# Shaping a minibinder against a bacterial EthD domain protein

The target, a bacterial EthD domain-containing protein: MIKRVSFLRRKEGMDREAFLAHWTGPHAAIVRQLPGLRGLRFGRVQSWTPEEAAWDGVGEVWFDSIEAAHEAFATEPYLAMLIADRKLFIGEAQSCFVEEQTVVPPPDGR

The starting binder, 67 residues long: NEEEEEEKIFEKLLAELIDEIKKNLSPEKRFEVISKFFQLLDKNPNKSNKEIYKILKKIADEFLKEK

In silico complex, binder last:
């Protein structure tokens, strides 16, 4: 199991609530159609340091492997849809794949 | 309706590029190309569709040349 983590900042001049609504609505509707998707979580950033890189959100998507994730994203029409949709609300993004190791389970069983 | 037409052209060109990658690259190379696509999208969020396509095509062509 692998997780792709994406830190997102809204487009310059975009209202933060409009960004969050688009991200959790239309964008999520595309992402949840990806073949092999095991999980999808959106986090609304509450604070960030350093101040220069104030992120608005953190996206998390789970797949069986990095290869499975790449295969899903390369499946048409999803790649074209994702590229087009990101332009509507994303001003900056930074992403990586992580292999998780749970040391202490989340409080609510997440 | 110029933005709608431009978006349709971009989607068509991108789909054709993806088809070319699938037909001509090994699965391993195809995965490398897609990984670079997302890295470049992250670095270029404010580029126009034309500019994005040019960058994606340049990367794909480099891999296709090496096949």
């Amino acid at each position: 199991m692998i997780k792709r983590v994406s830190f997102l900042r809204r487009k310059e001049g975009m209202d933060r609530e409009a960004f969050l609504a688009h991200w959790t609505g239309p964008h999520a509707a595309i992402v949840r159609q990806l073949p092999g998707l095991r999980g999808l979580r959106f986090g609304r950033v509450q604070s960030w340091t350093p101040e220069e890189a104030a992120w608005d959100g953190v996206g998390e998507v789970w797949f069986d492997s990095i290869e499975a994730a790449h295969e899903a994203f390369a499946t048409e029409p999803y790649l074209a849809m994702l590229i087009a949709d990101r332009k509507l609300f994303i001003g900056e993004a930074q992403s990586c794949f992580v292999e998780e190791q749970t040391v202490v389970p989340p409080p609510d069983g997440r | 309706n110029e933005e709608e037409e431009e978006e349709k052209i971009f989607e068509k060109l991108l789909a054709e590029l993806i088809d070319e990658i699938k037909k001509n690259l090994s699965p391993e190379k195809r995965f490398e190309v897609i990984s670079k696509f997302f890295q470049l999208l992250d670095k270029n969020p404010n580029k126009s569709n034309k500019e994005i396509y040019k960058i994606l095509k340049k990367i794909a062509d480099e891999f296709l040349k090496e096949k």

The site is a largely helical face of the target, with nonpolar F73, A74, L79, A80, I83 and A84 flanked by charged E71, R86 and K87. The binder meets it with three helices and the loop between helices 2 and 3. All structures and binding effects here come from prediction, and none from experiment.

## Contacts around the target's I83 and K87

What follows from changing L to V at position 14, in helix 1? Predicted affinity stays about the same, and the starting design remains the running best. Both side chains rest on the target's A80 and I83, so the shorter one seems enough to cover this nonpolar patch.

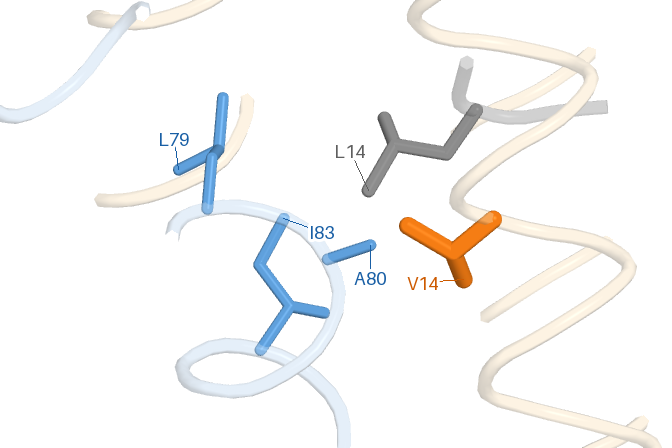
L to V at position 14 beside the target's L79, A80 and I83, with the old side chain gray, the new one orange and target residues blue. Only one of the repeated predictions is pictured each time, with dashes for its possible hydrogen bonds; the text counts only contacts that most of the models share.

How does the binder fare with F to Y at position 10, A to Q at position 15 and I to R at position 52? It is predicted to bind worse, and the changes are dropped. Beforehand, the binder's F10 lies against the target's I83, while its A15 and I52 only graze the site. The variant cannot be placed reliably. Added polarity near I83 may be costly, but no single change can be blamed.

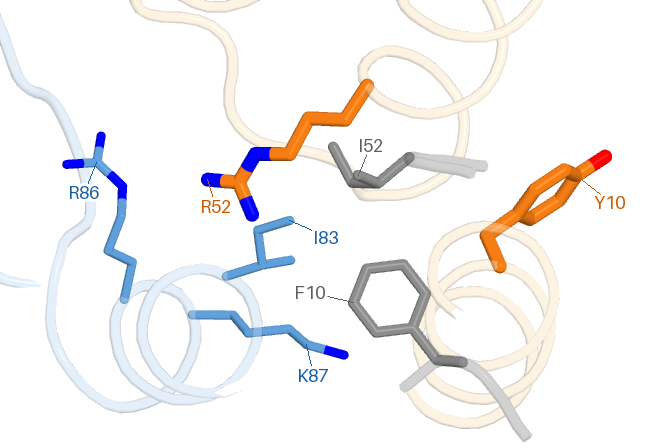
I to R at position 52 and F to Y at position 10, with the target's I83, R86 and K87.

What about E to M at position 11, P to S at position 45 and N to W at position 49? Computed binding goes up, and all three enter the running best. The binder settles differently. Its M11 covers the target's A80, M81 and A84, where the glutamate hardly reached A80. Its S45 forms a backbone hydrogen bond with the target's K87, whereas the proline lay against G91 and E92. Its W49 keeps the asparagine's contact with K87 and adds A84. Greater nonpolar coverage plausibly helps, though the credit belongs to the set.

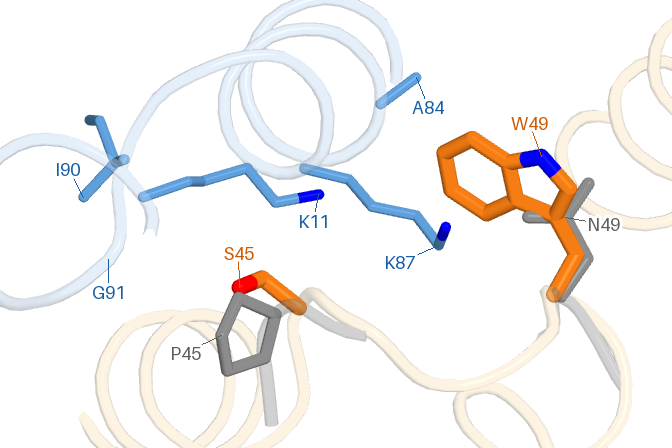
P to S at position 45 and N to W at position 49 near the target's K11, A84, K87, I90 and G91, with the old binder laid onto the new pose.

## Helix 2 and its surroundings

What does F to R at position 37 do? Predicted affinity decreases sharply, so phenylalanine stays. The binder's F37 leans on the target's I83, and with arginine no dependable arrangement of the complex emerges. A charged group probably suits this greasy surface poorly.

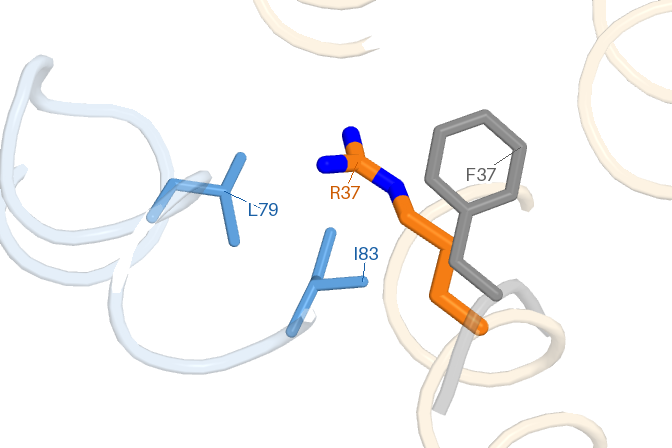
F to R at position 37 by the target's L79 and I83, with the variant laid onto the earlier design's pose.

And L to V at position 41? The variant is predicted to bind far better and becomes the running best. Leucine touches the target's I83 and R86, while valine touches R86 and K87, whose long side chains offer nonpolar stems. The binder's F38 also regains a contact with the target's F73, and its F10 moves from I83 to A84. A smaller side chain may let the surrounding residues seat more comfortably.

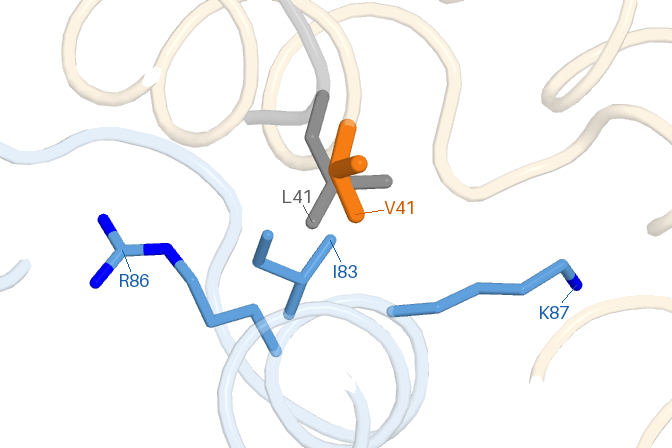
L to V at position 41, with the target's I83, R86 and K87.

What comes of P to V at position 27, early in helix 2? Computed binding holds roughly level, and the change is not kept. Valine rests against the target's H70, which proline only brushes. However, the binder's K22 and I34 lose contacts with the target's A74 as I34 picks up F73 and I83, so gains and losses may cancel.

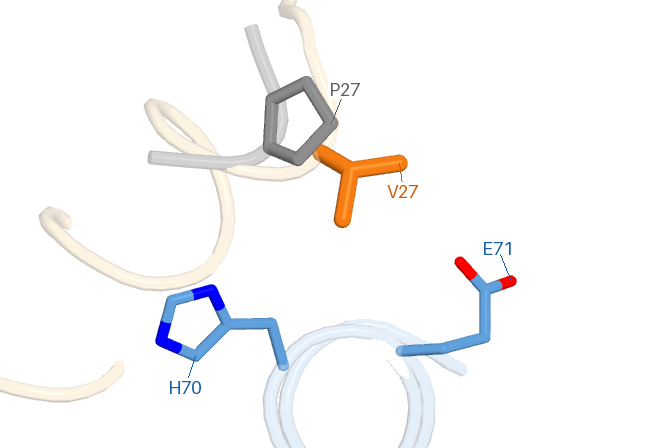
P to V at position 27, with the target's H70 and E71.

Does L to Y at position 56, in helix 3, alter the picture? It scores about level with the running best, which stands. Tyrosine reaches the target's I83 more fully than leucine, and the binder's F10, V41 and W49 also meet I83. Meanwhile its I18 leaves the target's E76 and A80, and its F10 leaves A84. More contact with I83 brings no net benefit here.

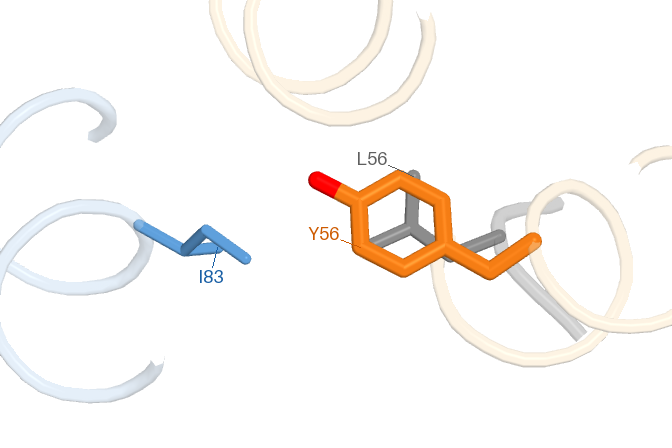
L to Y at position 56, with the target's I83.

What happens with F to L at position 37, F to Q at position 38 and S to D at position 45? Computed binding goes down steeply, and none is retained. The binder's L37 has no lasting hold on the target, where phenylalanine met I83. Its Q38 keeps the target's I83 and R86 but gives up F73 and L79. Its D45 forms a salt bridge with the target's K11, in place of serine's backbone hydrogen bond and packing there. Losing both rings is a likely cause, although this trial cannot separate the changes.

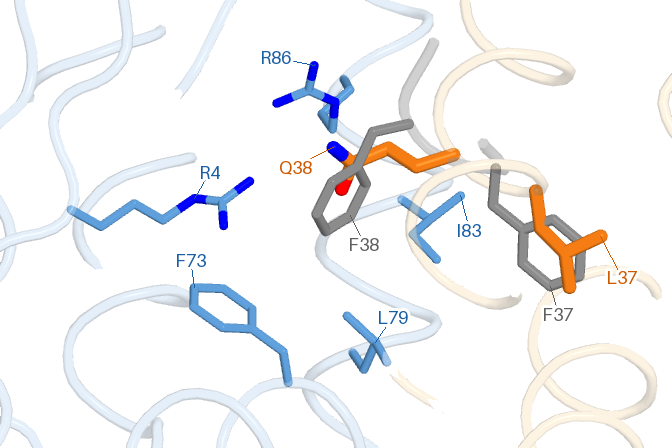
F to Q at position 38 and F to L at position 37, with the target's R4, F73, L79, I83 and R86.

## The edge near the target's H70 and A74

How does F to L at position 31, in helix 2, turn out? Predicted affinity is essentially unchanged, and the running best keeps phenylalanine. That ring touches the target's H70, F73 and F97, while leucine retains only H70. Other contacts rearrange: the binder's R30 loses its salt bridge, and its S45 gains a hydrogen bond to the backbone of the target's I90. Such gains may offset the losses.

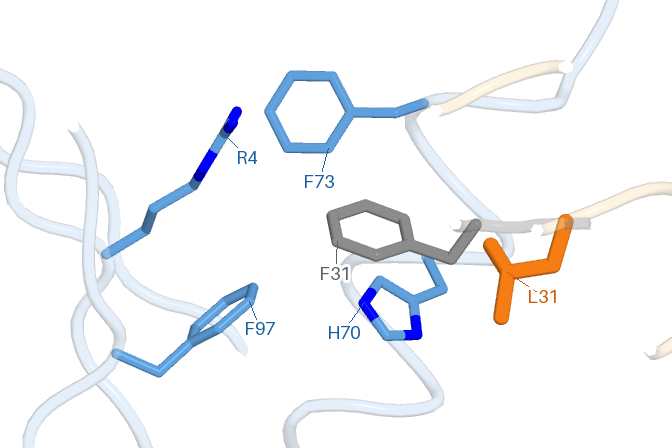
F to L at position 31, with the target's R4, H70, F73 and F97.

What is the effect of K to V at position 22, in helix 1? The variant is predicted to bind about as well, and it is set aside. Lysine donates a hydrogen bond to the backbone of the target's A74, whereas valine simply sits against that residue. The binder's R30 and I34 lose touch with A74. This particular hydrogen bond appears replaceable.

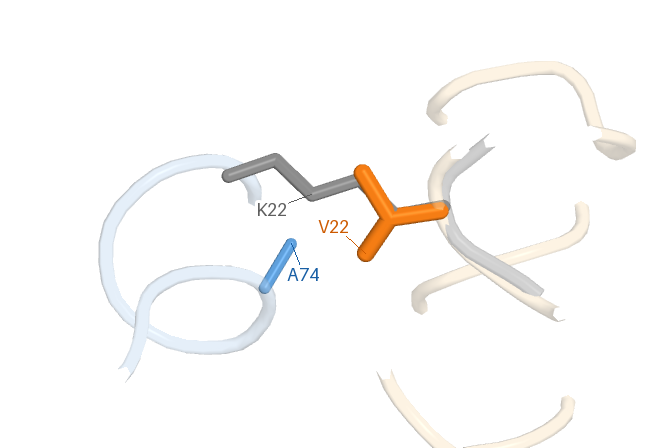
K to V at position 22, with the target's A74.

And R to S at position 30, in helix 2? This scores below the running best, so arginine remains. The binder's R30 makes a salt bridge with the target's E71 and lies across A74. Serine is short and uncharged, and keeps no consistent contact. Reach and positive charge both seem useful, though the leucine variant at position 31 lost these same contacts without a net cost.

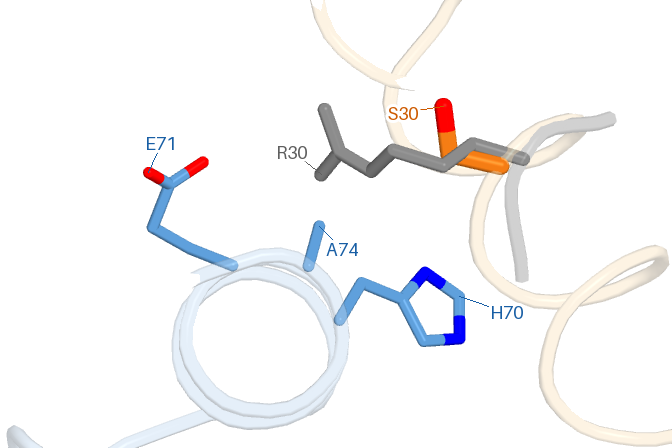
R to S at position 30, with the target's H70, E71 and A74.

## The span from the target's A74 to K87

What results from I to M at position 34, F to W at position 38 and W to M at position 49? The variant scores far below the running best and is discarded. The binder moves on the target. Its M34 keeps the target's A74 but loses L79. Its W38 adds a hydrogen bond to the backbone of F73 but loses R86, and its M49 trades K87 for I83. All three side chains remain hydrophobic, which suggests that shape matters too, though their separate effects are unknown.

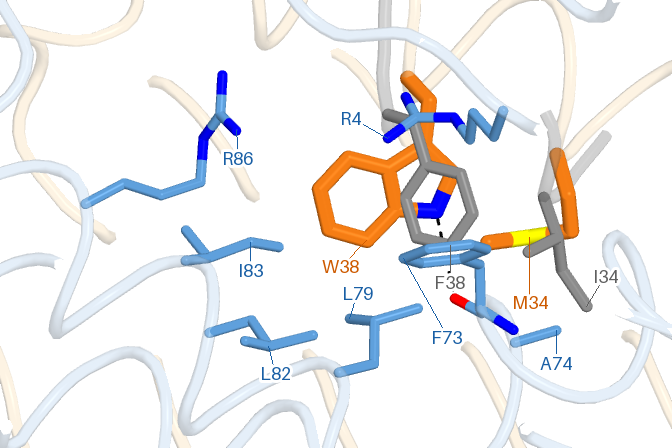
F to W at position 38 and I to M at position 34 near the target's R4, F73, A74, L79, L82, I83 and R86, with the old binder laid onto the new pose.

How do V to Q at position 41, W to E at position 49 and I to E at position 52 work together? Predicted affinity decreases greatly, and the running best stands. All three original side chains lie against the target's K87, with the binder's V41 also on R86 and its W49 on A84. The variant has no trustworthy placement. Acids might seem natural partners for these basic residues, but the result suggests that nonpolar cover of their stems matters more.

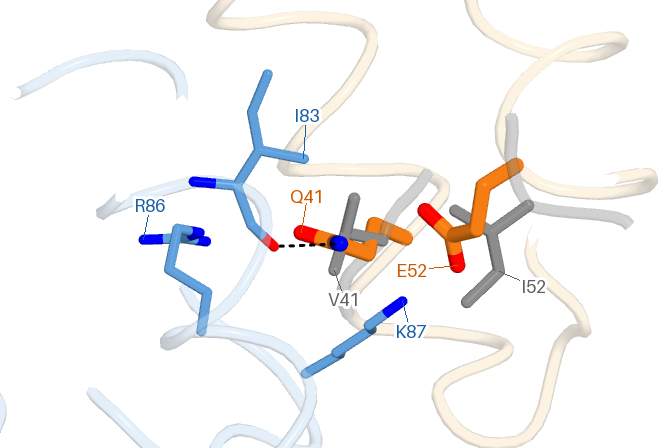
V to Q at position 41 and I to E at position 52, with the target's I83, R86 and K87.

What about F to L at position 10, R to H at position 30 and W to L at position 49? Computed binding goes down, and these changes are left behind. In a shifted pose, the binder's L10 loses phenylalanine's contact with the target's A84. Its H30 lacks the salt bridge to E71 and only skims A74. Its L49 still meets A84 and K87, and adds I83. The loss at position 30 echoes the serine trial, but any of the three could contribute.

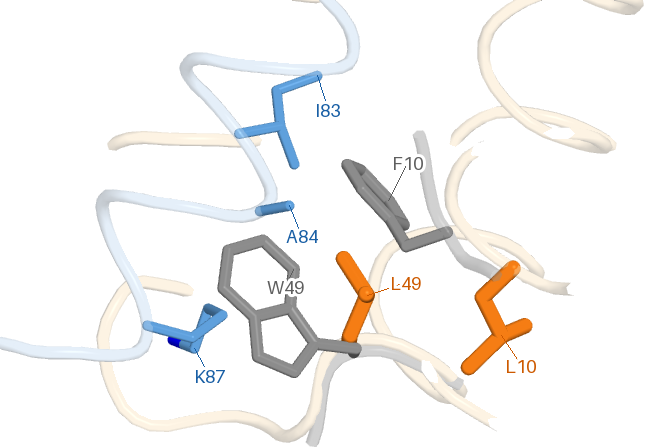
W to L at position 49 and F to L at position 10 near the target's I83, A84 and K87, with the old binder laid onto the new pose.

## Helix 1 and the loop

What does A to T at position 15 bring? Predicted affinity increases, and threonine joins the running best. Alanine lightly touches the target's E76 and A80, and threonine lightly touches only A80. The contacts do not explain the gain.

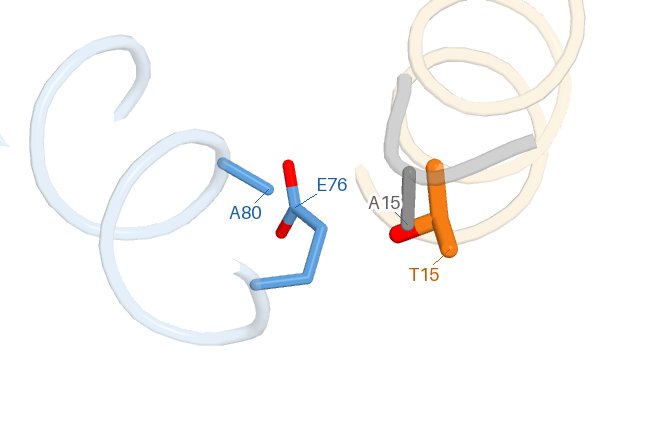
A to T at position 15, with the target's E76 and A80.

And K to R at position 47, in the loop? Computed binding barely moves, and lysine is retained. Both residues hydrogen bond to the target's K87 through their backbone, which probably explains why swapping one basic side chain for another matters little.

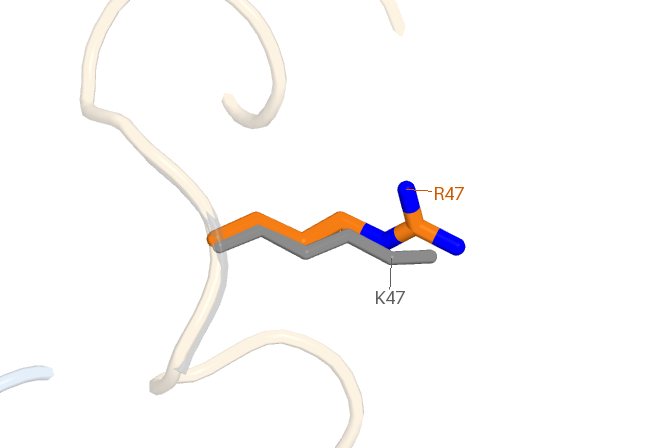
K to R at position 47, with no target residue close enough to be drawn.

How does I to F at position 18, in helix 1, fare? The variant is predicted to bind worse, so isoleucine stays. It fits against the target's E76, L79 and A80, whereas phenylalanine keeps L79 and reaches I83 instead of the other two. The binder's R30 also loses touch with the target's A74. The larger, flat ring seems a poorer match for this spot.

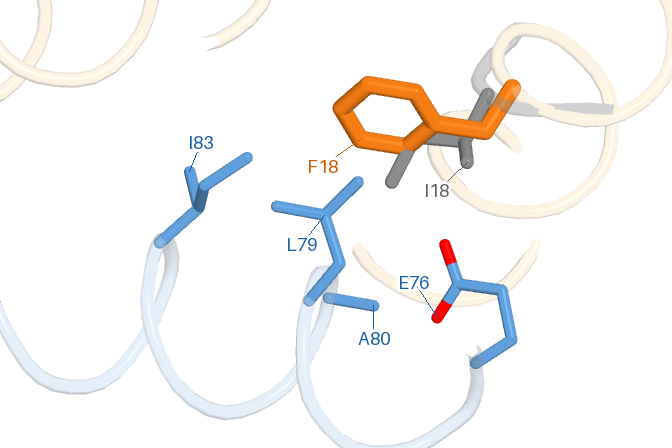
I to F at position 18, with the target's E76, L79, A80 and I83.

## What this target wants from a binder

The overall best design is: NEEEEEEKIFMKLLTELIDEIKKNLSPEKRFEVISKFFQLVDKNSNKSWKEIYKILKKIADEFLKEK

It carries M11, T15, V41, S45 and W49, and is predicted to bind far better than the start, with a confidently modelled interface.

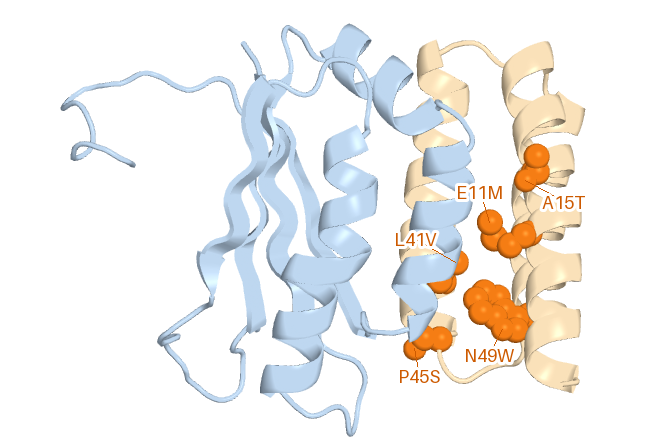
The whole final complex, with the target pale blue, the binder pale orange and side chains that differ from the start as orange spheres.

The predictions favor a closely fitted nonpolar face over the target's F73, L79, A80, I83 and A84. On the binder, that means phenylalanine at position 37, isoleucine at 18, and leucine or valine at 14. F10, M11, I34 and F38 complete this face, though they were tested only in combinations.

Against the target's R86 and K87, the predictions favor compact valine at binder position 41, the largest gain from a single change. Nonpolar W49 and I52 and the backbone hydrogen bonds of S45 and K47 accompany it. The binder's D42, never varied, forms a salt bridge with the target's R86. At the edges, arginine is favored at binder position 30, opposite the target's E71, and threonine at 15.

Binder positions 22, 27, 31, 47 and 56 tolerate the alternatives tried. The predictions argue against arginine at 37, a bulky ring at 18, a short side chain at 30, and making 41, 49 and 52 polar together.